# Side-chain swaps in a minibinder for a DinB family protein

The target is a DinB family protein from Persicobacteraceae.

Target sequence: MKTKSVSIELFKQLLFVCDQIGEKAFTDKLEILSGSTIGQHIRHIVEFYDCLMRSSETGSLCYDKRAHDKSLESDMGKMVAKIHELNGWLGSLESDKTLELEIAYPLSGVDKEKMGTSVLREIVYNIEHMIHHMAIIKIGLNQSFPDLKLPAHFGVAQSTVVYQMQN

Starting binder sequence: QPPGRRELPATLNGRTVTLHVRLSDDDDEDLDDLFEEIRERVEELSDAPDEAAAAEQAYRRAAEVAKESGGKRVTTFYVQYN

Modelled complex:
Amino acid sequence: MKTKSVSIELFKQLLFVCDQIGEKAFTDKLEILSGSTIGQHIRHIVEFYDCLMRSSETGSLCYDKRAHDKSLESDMGKMVAKIHELNGWLGSLESDKTLELEIAYPLSGVDKEKMGTSVLREIVYNIEHMIHHMAIIKIGLNQSFPDLKLPAHFGVAQSTVVYQMQN
Amino acid sequence: QPPGRRELPATLNGRTVTLHVRLSDDDDEDLDDLFEEIRERVEELSDAPDEAAAAEQAYRRAAEVAKESGGKRVTTFYVQYN
Repeated sequence: MKTKSVSIELFKQLLFVCDQIGEKAFTDKLEILSGSTIGQHIRHIVEFYDCLMRSSETGSLCYDKRAHDKSLESDMGKMVAKIHELNGWLGSLESDKTLELEIAYPLSGVDKEKMGTSVLREIVYNIEHMIHHMAIIKIGLNQSFPDLKLPAHFGVAQSTVVYQMQN
Repeated sequence: QPPGRRELPATLNGRTVTLHVRLSDDDDEDLDDLFEEIRERVEELSDAPDEAAAAEQAYRRAAEVAKESGGKRVTTFYVQYN
């Protein structure tokens, strides 16, 4: 399955970034990111994947009910441990599995909708969600670490990468 | 490179790799023996079903050794295949 391989590769790019910037920069508040930190953006990525991983066992997925662990944004060692746990789970996937997705709409906060989805479909969503946060992280890295050589296409949507390679 | 960060050449599941490892709180310590123990204990691993599983196992072993033998936490870790 290529979606799990893409996820694992993107997490490897995040591990590379963590290694290059170190723990201090991981928690630095960045004005260009409206006061958010690189650690906060990575925490959002991993908590969504973690929610999906746990939902693959229960059959029910709701990102609004995901676990929050603020230590993931302040303790880079815990973040690295979580990424390796997620990669182990992704590597163990052999086939797709159906899930029930629950969505809460923000206008009322009480209206919820349930729909069918699957683990692989949600991995596709999580890839784009991760890339979105990587693009934001890239803005912060370009300011704080202008000499850092990022992996090719860091924070670039998969469809945009395909187009650029053809031209 | 910080003194608590090493690139460790190793063999993992019959393949040549580089382990990228960073340890916590390393200012005053000679860490050569600890990094060598990490490399050796990671090299003992076998039978991972794929590269991601091998990297997770390597990370868990490195974290275990760092804590038990050096009182250190692993703050970054990844496996680079050659």

All structures and outcomes here come from computed predictions, and none reflects a measured affinity.

## 1. Mutant A52G

A52G is expected to enhance affinity and becomes the current lead. In the binder's second helix, Ala52 rests against target Ile8 and Asn87, whereas glycine only grazes these and Gly88. Binder Asp50 gains a salt bridge to target Lys4, and binder Glu56 now meets target Gly88. Removing the methyl group may let the helix settle differently.

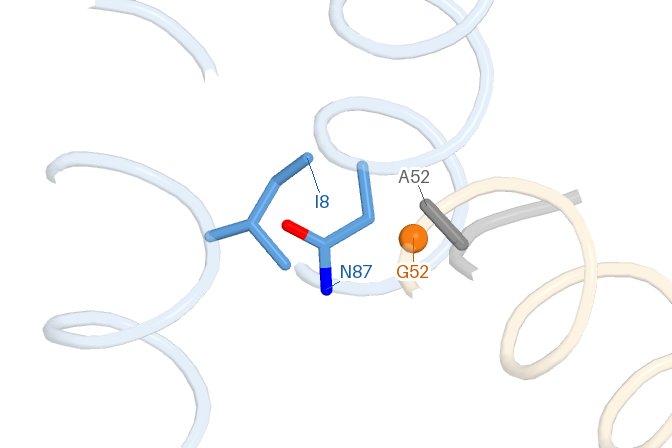
A52G beside target Ile8 and Asn87, with the old side chain in gray, the new in orange and target residues in blue. The close-ups each come from a single predicted structure, whose polar contacts are dashed; the description keeps to bonds found in a majority of the models.

## 2. Mutant E51R

E51R underperforms badly in silico. Glu51, in the binder's second helix, lies at the edge of contact with target Lys12, and with arginine there the binder has no reliable placement. Facing a lysine with a positive charge instead of a negative one plausibly turns attraction into repulsion.

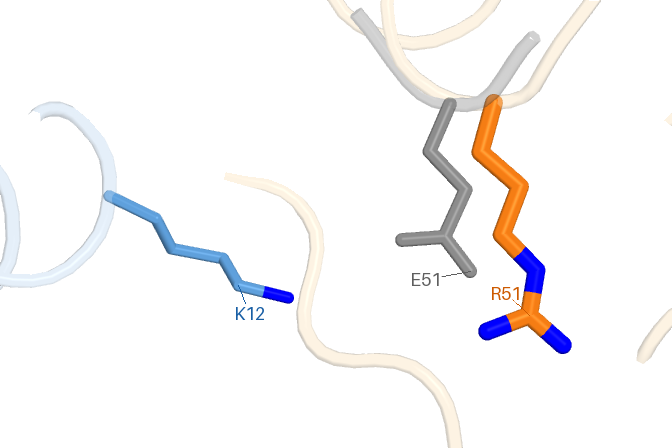
E51R overlaid on the earlier design's pose, with target Lys12.

## 3. Mutant D50L, V74Q, T76N, V79Q

Together, D50L, V74Q, T76N and V79Q are expected to reduce affinity sharply. No dependable complex emerges. Leucine cannot keep binder Asp50's salt bridge to target Lys4, and asparagine may fit poorly where binder Thr76 meets target Cys18 and Met76 and hydrogen-bonds to Asp19. The valines scarcely reach the target, but no swap can be singled out.

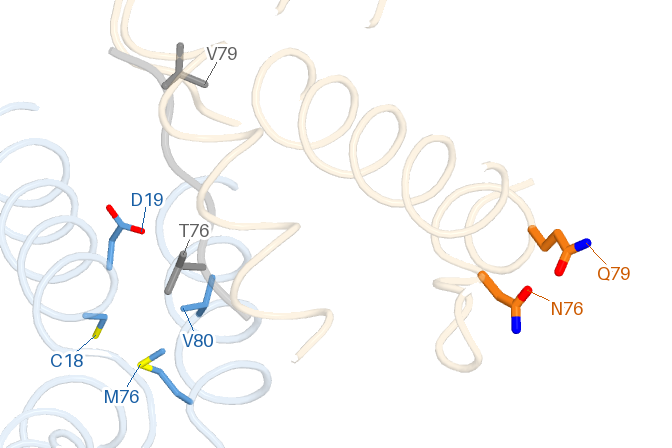
T76N and V79Q on the earlier design's pose, with target Cys18, Asp19, Met76 and Val80.

## 4. Mutant A55T

In silico, A55T underperforms the current lead by a wide margin. Alanine and threonine alike only brush target His84, yet binder Asp50 loses its salt bridge to target Lys4. Threonine's branched side chain is less suited to a helix and may disturb how this one sits.

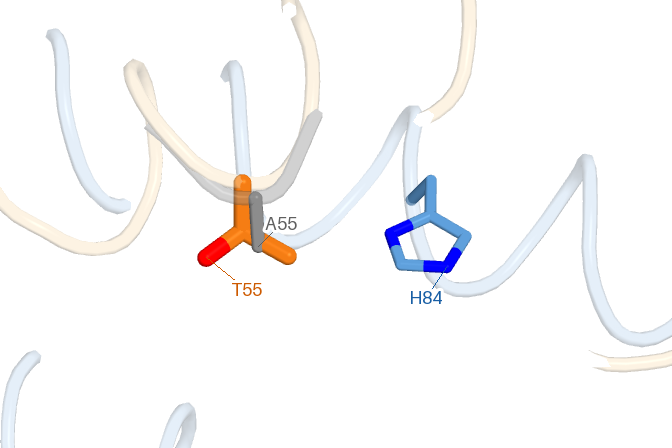
A55T next to target His84.

## 5. Mutant F77Y

The F77Y swap is expected to reduce affinity. This residue in the binder's third strand keeps its backbone hydrogen bond to target His84 and now also leans against it. However, binder Thr75 parts from target Glu23, and binder Thr76 loses its contact with target Cys18 and its hydrogen bond to Asp19. Accommodating the hydroxyl may shift the strand.

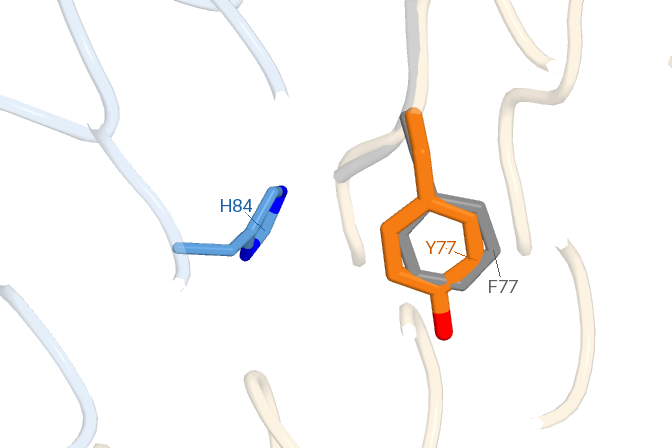
F77Y alongside target His84.

## 6. Mutant D50S, E56S

With D50S and E56S, the mutant strongly outperforms in silico and takes over as the current lead. Binder loop position 50 trades its salt bridge with target Lys4 for a hydrogen bond to the backbone of Gly91. Where binder Glu56 lay against target His84 and Gly88, serine hydrogen-bonds to the His84 backbone. Short hydroxyl side chains seem to suit this accessible main chain, though each swap's share is unknown.

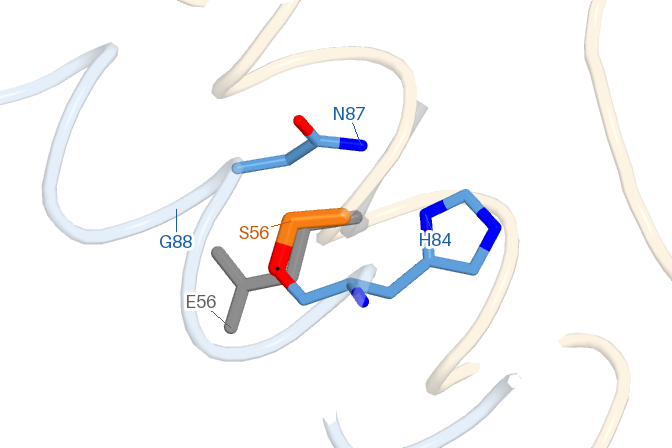
E56S with target His84, Asn87 and Gly88.

## 7. Mutant S56A

S56A underperforms in silico. Alanine still touches target His84 but cannot offer a side-chain hydrogen bond, and the bond from binder Ser50 to target Gly91 disappears too. Since only a hydroxyl is removed, that group probably helps position both the helix and the adjoining loop.

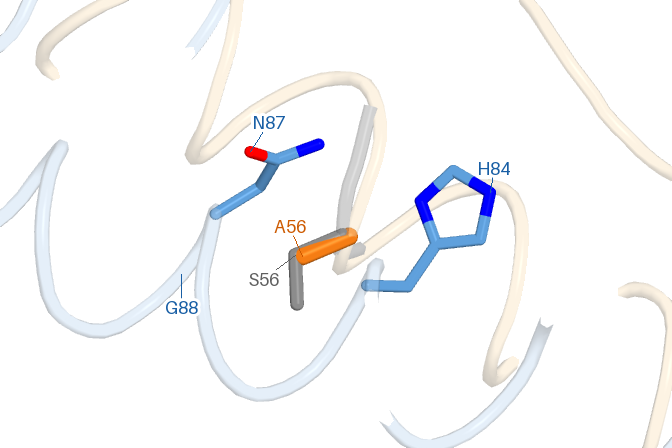
S56A near target His84, Asn87 and Gly88.

## 8. Mutant R5Q, F77N

Pairing R5Q with F77N is expected to reduce affinity greatly, and the binder's position becomes uncertain. Glutamine lacks the charge that links Arg5, in the binder's first strand, to target Asp19. Asparagine could keep binder Phe77's backbone hydrogen bond, but offers no ring to lie against target His84. Either loss could matter.

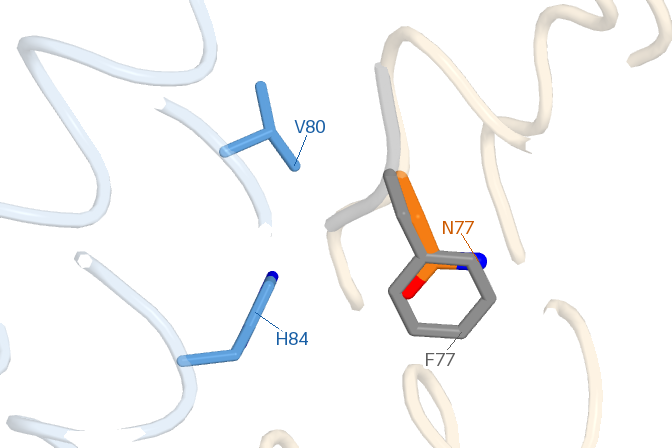
F77N superimposed on the earlier design's pose, with target Val80 and His84.

## 9. Mutant G52A, S56R

The mutant carrying G52A and S56R severely underperforms in silico, yielding no trustworthy arrangement. A long, charged arginine replaces the binder serine that bonds to the backbone of target His84, while alanine restores bulk near target Ile8 and Asn87. Crowding is a reasonable guess, although the starting binder accommodates Ala52.

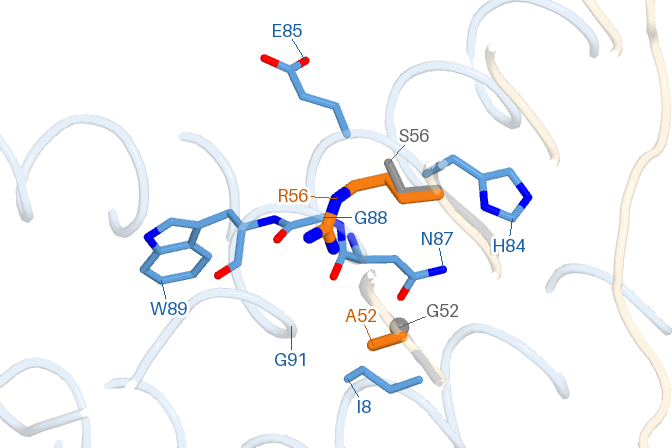
S56R and G52A on the earlier design's pose, with target residues including Ile8, His84, Asn87 and Gly88.

## 10. Mutant V79I

V79I outperforms in silico and is carried forward. Either residue at this spot in the binder's third strand only skims target Lys12. Binder Thr75 picks up contact with target Glu23, while binder Phe77 stops resting against target His84. These small shifts do not clearly explain the gain.

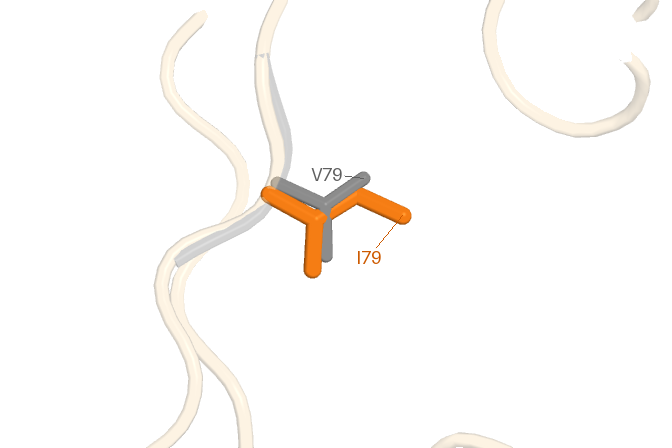
V79I, with no target residue near enough to draw.

## 11. Mutant A53E

A53E is expected to leave affinity about the same, so the current lead stands. Ala53, in the binder's second helix, hardly reaches target Asn87 and Gly91, whereas glutamate lies against Gly91 and Ser92. The added contact may bring little because neither partner complements its charge.

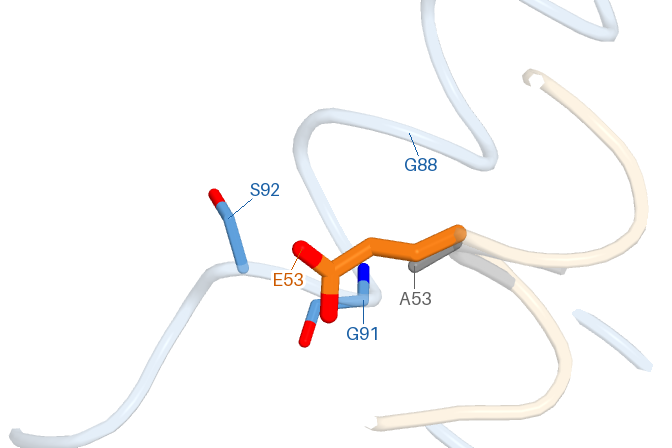
A53E with target Gly88, Gly91 and Ser92.

## 12. Mutant G4N, A53E

Combining G4N with A53E roughly matches the current lead in silico, and the mutant is set aside. Binder Glu53 again meets target Gly91 and Ser92. Binder loop position 4 has no lasting target contact as glycine or asparagine, which may explain its indifference.

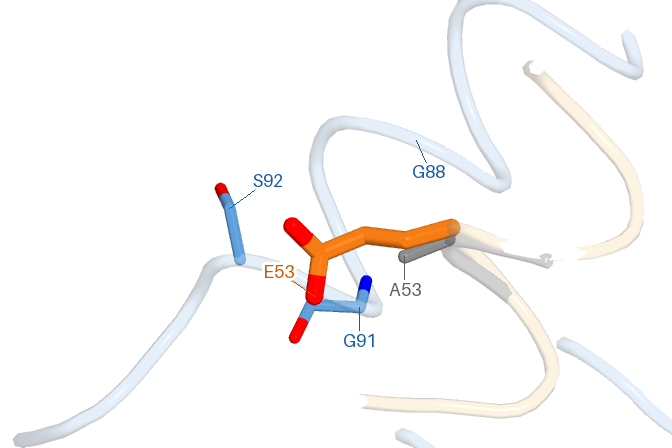
A53E in this mutant, beside target Gly88, Gly91 and Ser92.

## 13. Mutant R5Y, R22M, G52A, R73L

R5Y, R22M, G52A and R73L are jointly expected to reduce affinity steeply. In the current lead, binder Arg5 and Arg22 form salt bridges with target Asp19, and binder Arg73 with target Asp75. The mutant finds no convincing placement. Losing this charge pairing is a likely cause, though the methyl group restored at binder position 52 may contribute.

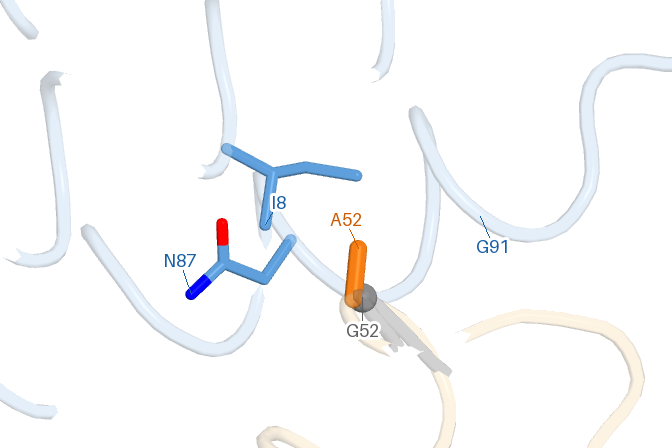
G52A overlaid on the earlier design's pose, with target Ile8, Asn87 and Gly91.

## 14. Mutant R22K, E51D, A55G, S56A

With R22K, E51D, A55G and S56A, the binder heavily underperforms in silico and cannot be placed reliably. Charges are preserved, but shorter side chains may miss the salt bridges from binder Arg22 to target Asp19 and from binder Glu51 to target Lys12. Glycine may loosen the helix, and S56A is already unfavorable alone.

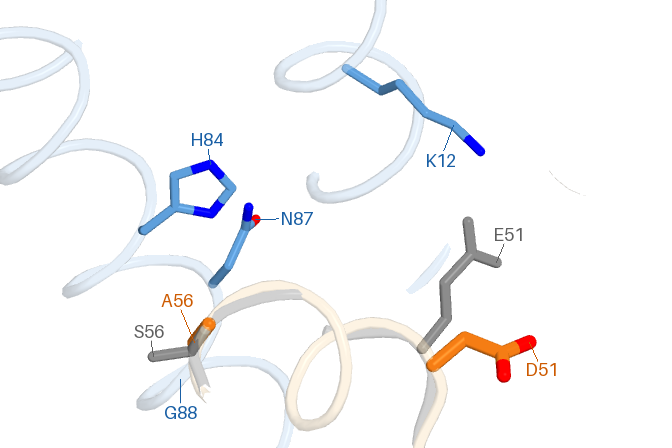
S56A and E51D on the earlier design's pose, with target Lys12, His84, Asn87 and Gly88.

## 15. Mutant E51K, Y78F

E51K plus Y78F is expected to reduce affinity drastically. The modelled complex is ill defined. Lysine puts a like charge where binder Glu51 pairs with target Lys12, echoing E51R. Phenylalanine keeps the ring of binder Tyr78, which lies across target Lys12, Leu15, Phe16 and Asp19. Charge reversal could suffice, but the hydroxyl's role is not tested separately.

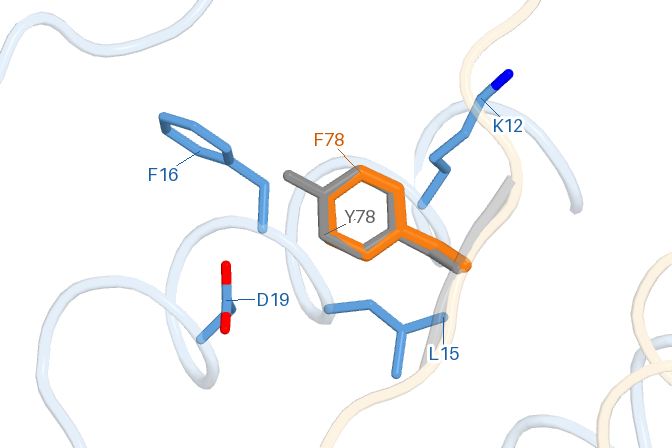
Y78F superimposed on the earlier design's pose, with target Lys12, Leu15, Phe16 and Asp19.

## 16. Mutant E29D, E36D, G52A, S56R

In silico, the set E29D, E36D, G52A and S56R greatly underperforms, with no credible docking. Binder Glu29, in a loop, and Glu36, in the first helix, make no persistent target contact. G52A and S56R give a similar result without the aspartates, so crowding around target His84 and Asn87 remains the simplest inference.

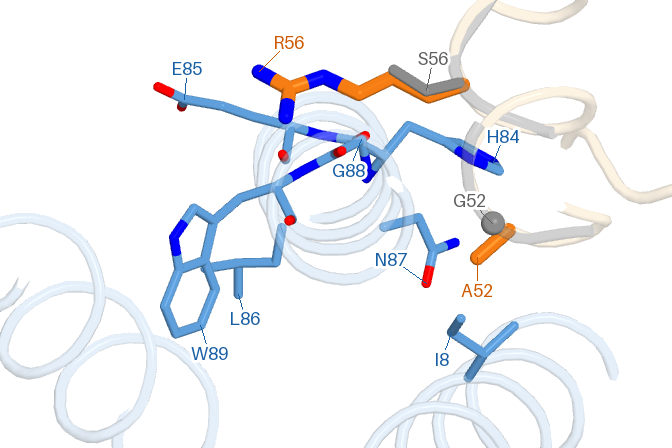
S56R and G52A on the earlier design's pose, among target residues including Ile8, His84, Asn87 and Gly88.

## 17. Mutant R22H, I79T

R22H with I79T is expected to reduce affinity. From the binder's second strand, Arg22 engages both the charge and the backbone of target Asp19, which the shorter, mostly neutral histidine scarcely reaches. Binder position 79 stays marginal to target Lys12. New contacts from binder Ala53 to target Gly91 and binder Phe77 to target His84 apparently do not compensate, and either swap may contribute to the decline.

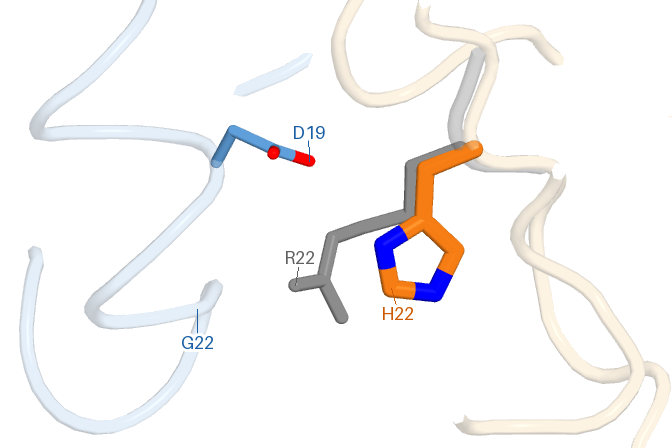
R22H near target Asp19 and Gly22.

## 18. Mutant G4N, V17A, A53E, T75K

The combination of G4N, V17A, A53E and T75K outperforms in silico, and all four swaps enter the current lead. Thr75, in the binder's third strand, touches target Glu23 and Gly77, whereas lysine forms salt bridges with target Glu23 and Asp75. Binder Glu53 rests on target Gly88, Gly91 and Ser92, while binder positions 4 and 17 have no regular partner. Because G4N with A53E is neutral, the lysine's charge pairing is the likeliest explanation, but V17A cannot be excluded.

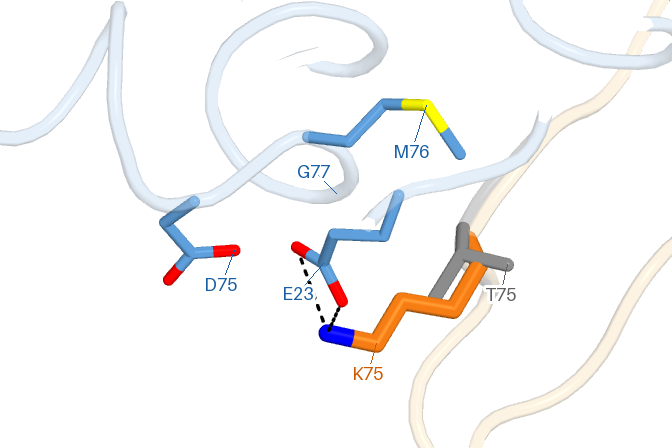
T75K with target Glu23, Asp75, Met76 and Gly77.

## What this target wants from a binder

Mutant 18 is the best design overall and far outperforms the starting binder in silico. It has a confidently predicted interface and carries G4N, V17A, D50S, A52G, A53E, E56S, T75K and V79I.

Final binder sequence: QPPNRRELPATLNGRTATLHVRLSDDDDEDLDDLFEEIRERVEELSDAPSEGEAASQAYRRAAEVAKESGGKRVKTFYIQYN

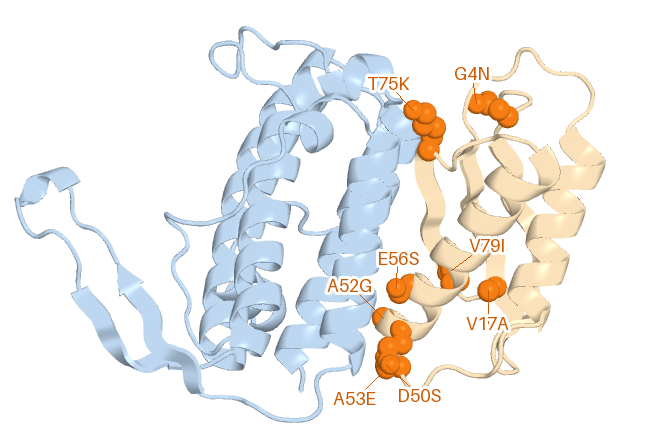
The whole final complex, with the target in pale blue, the binder in pale orange and side chains that differ from the start as orange spheres.

The predictions favor complementary charges with enough reach: binder Arg5 and Arg22 for target Asp19, binder Arg73 for target Asp75, binder Lys75 for target Glu23 and Asp75, and binder Glu51 for target Lys12. Opposite the target helix from His84 to Gly91, they favor small binder residues, with glycine at 52, alanine at 55, and serines at 50 and 56 that hydrogen-bond to the target backbone.

The favored designs also retain their aromatic contacts. Binder Tyr78 covers target Leu15 and Phe16, and binder Tyr59, never varied, lies against target Val80, Ala81 and His84. In the binder's third strand, Thr76 hydrogen-bonds to target Asp19, the Phe77 backbone does so to target His84, and isoleucine is preferred to valine at 79.

On the binder, single swaps argue against a positive charge at 51, threonine at 55, alanine at 56 and tyrosine at 77. Less directly, the predictions for combined swaps disfavor replacing the interface arginines or adding bulk at 52 and 56 together.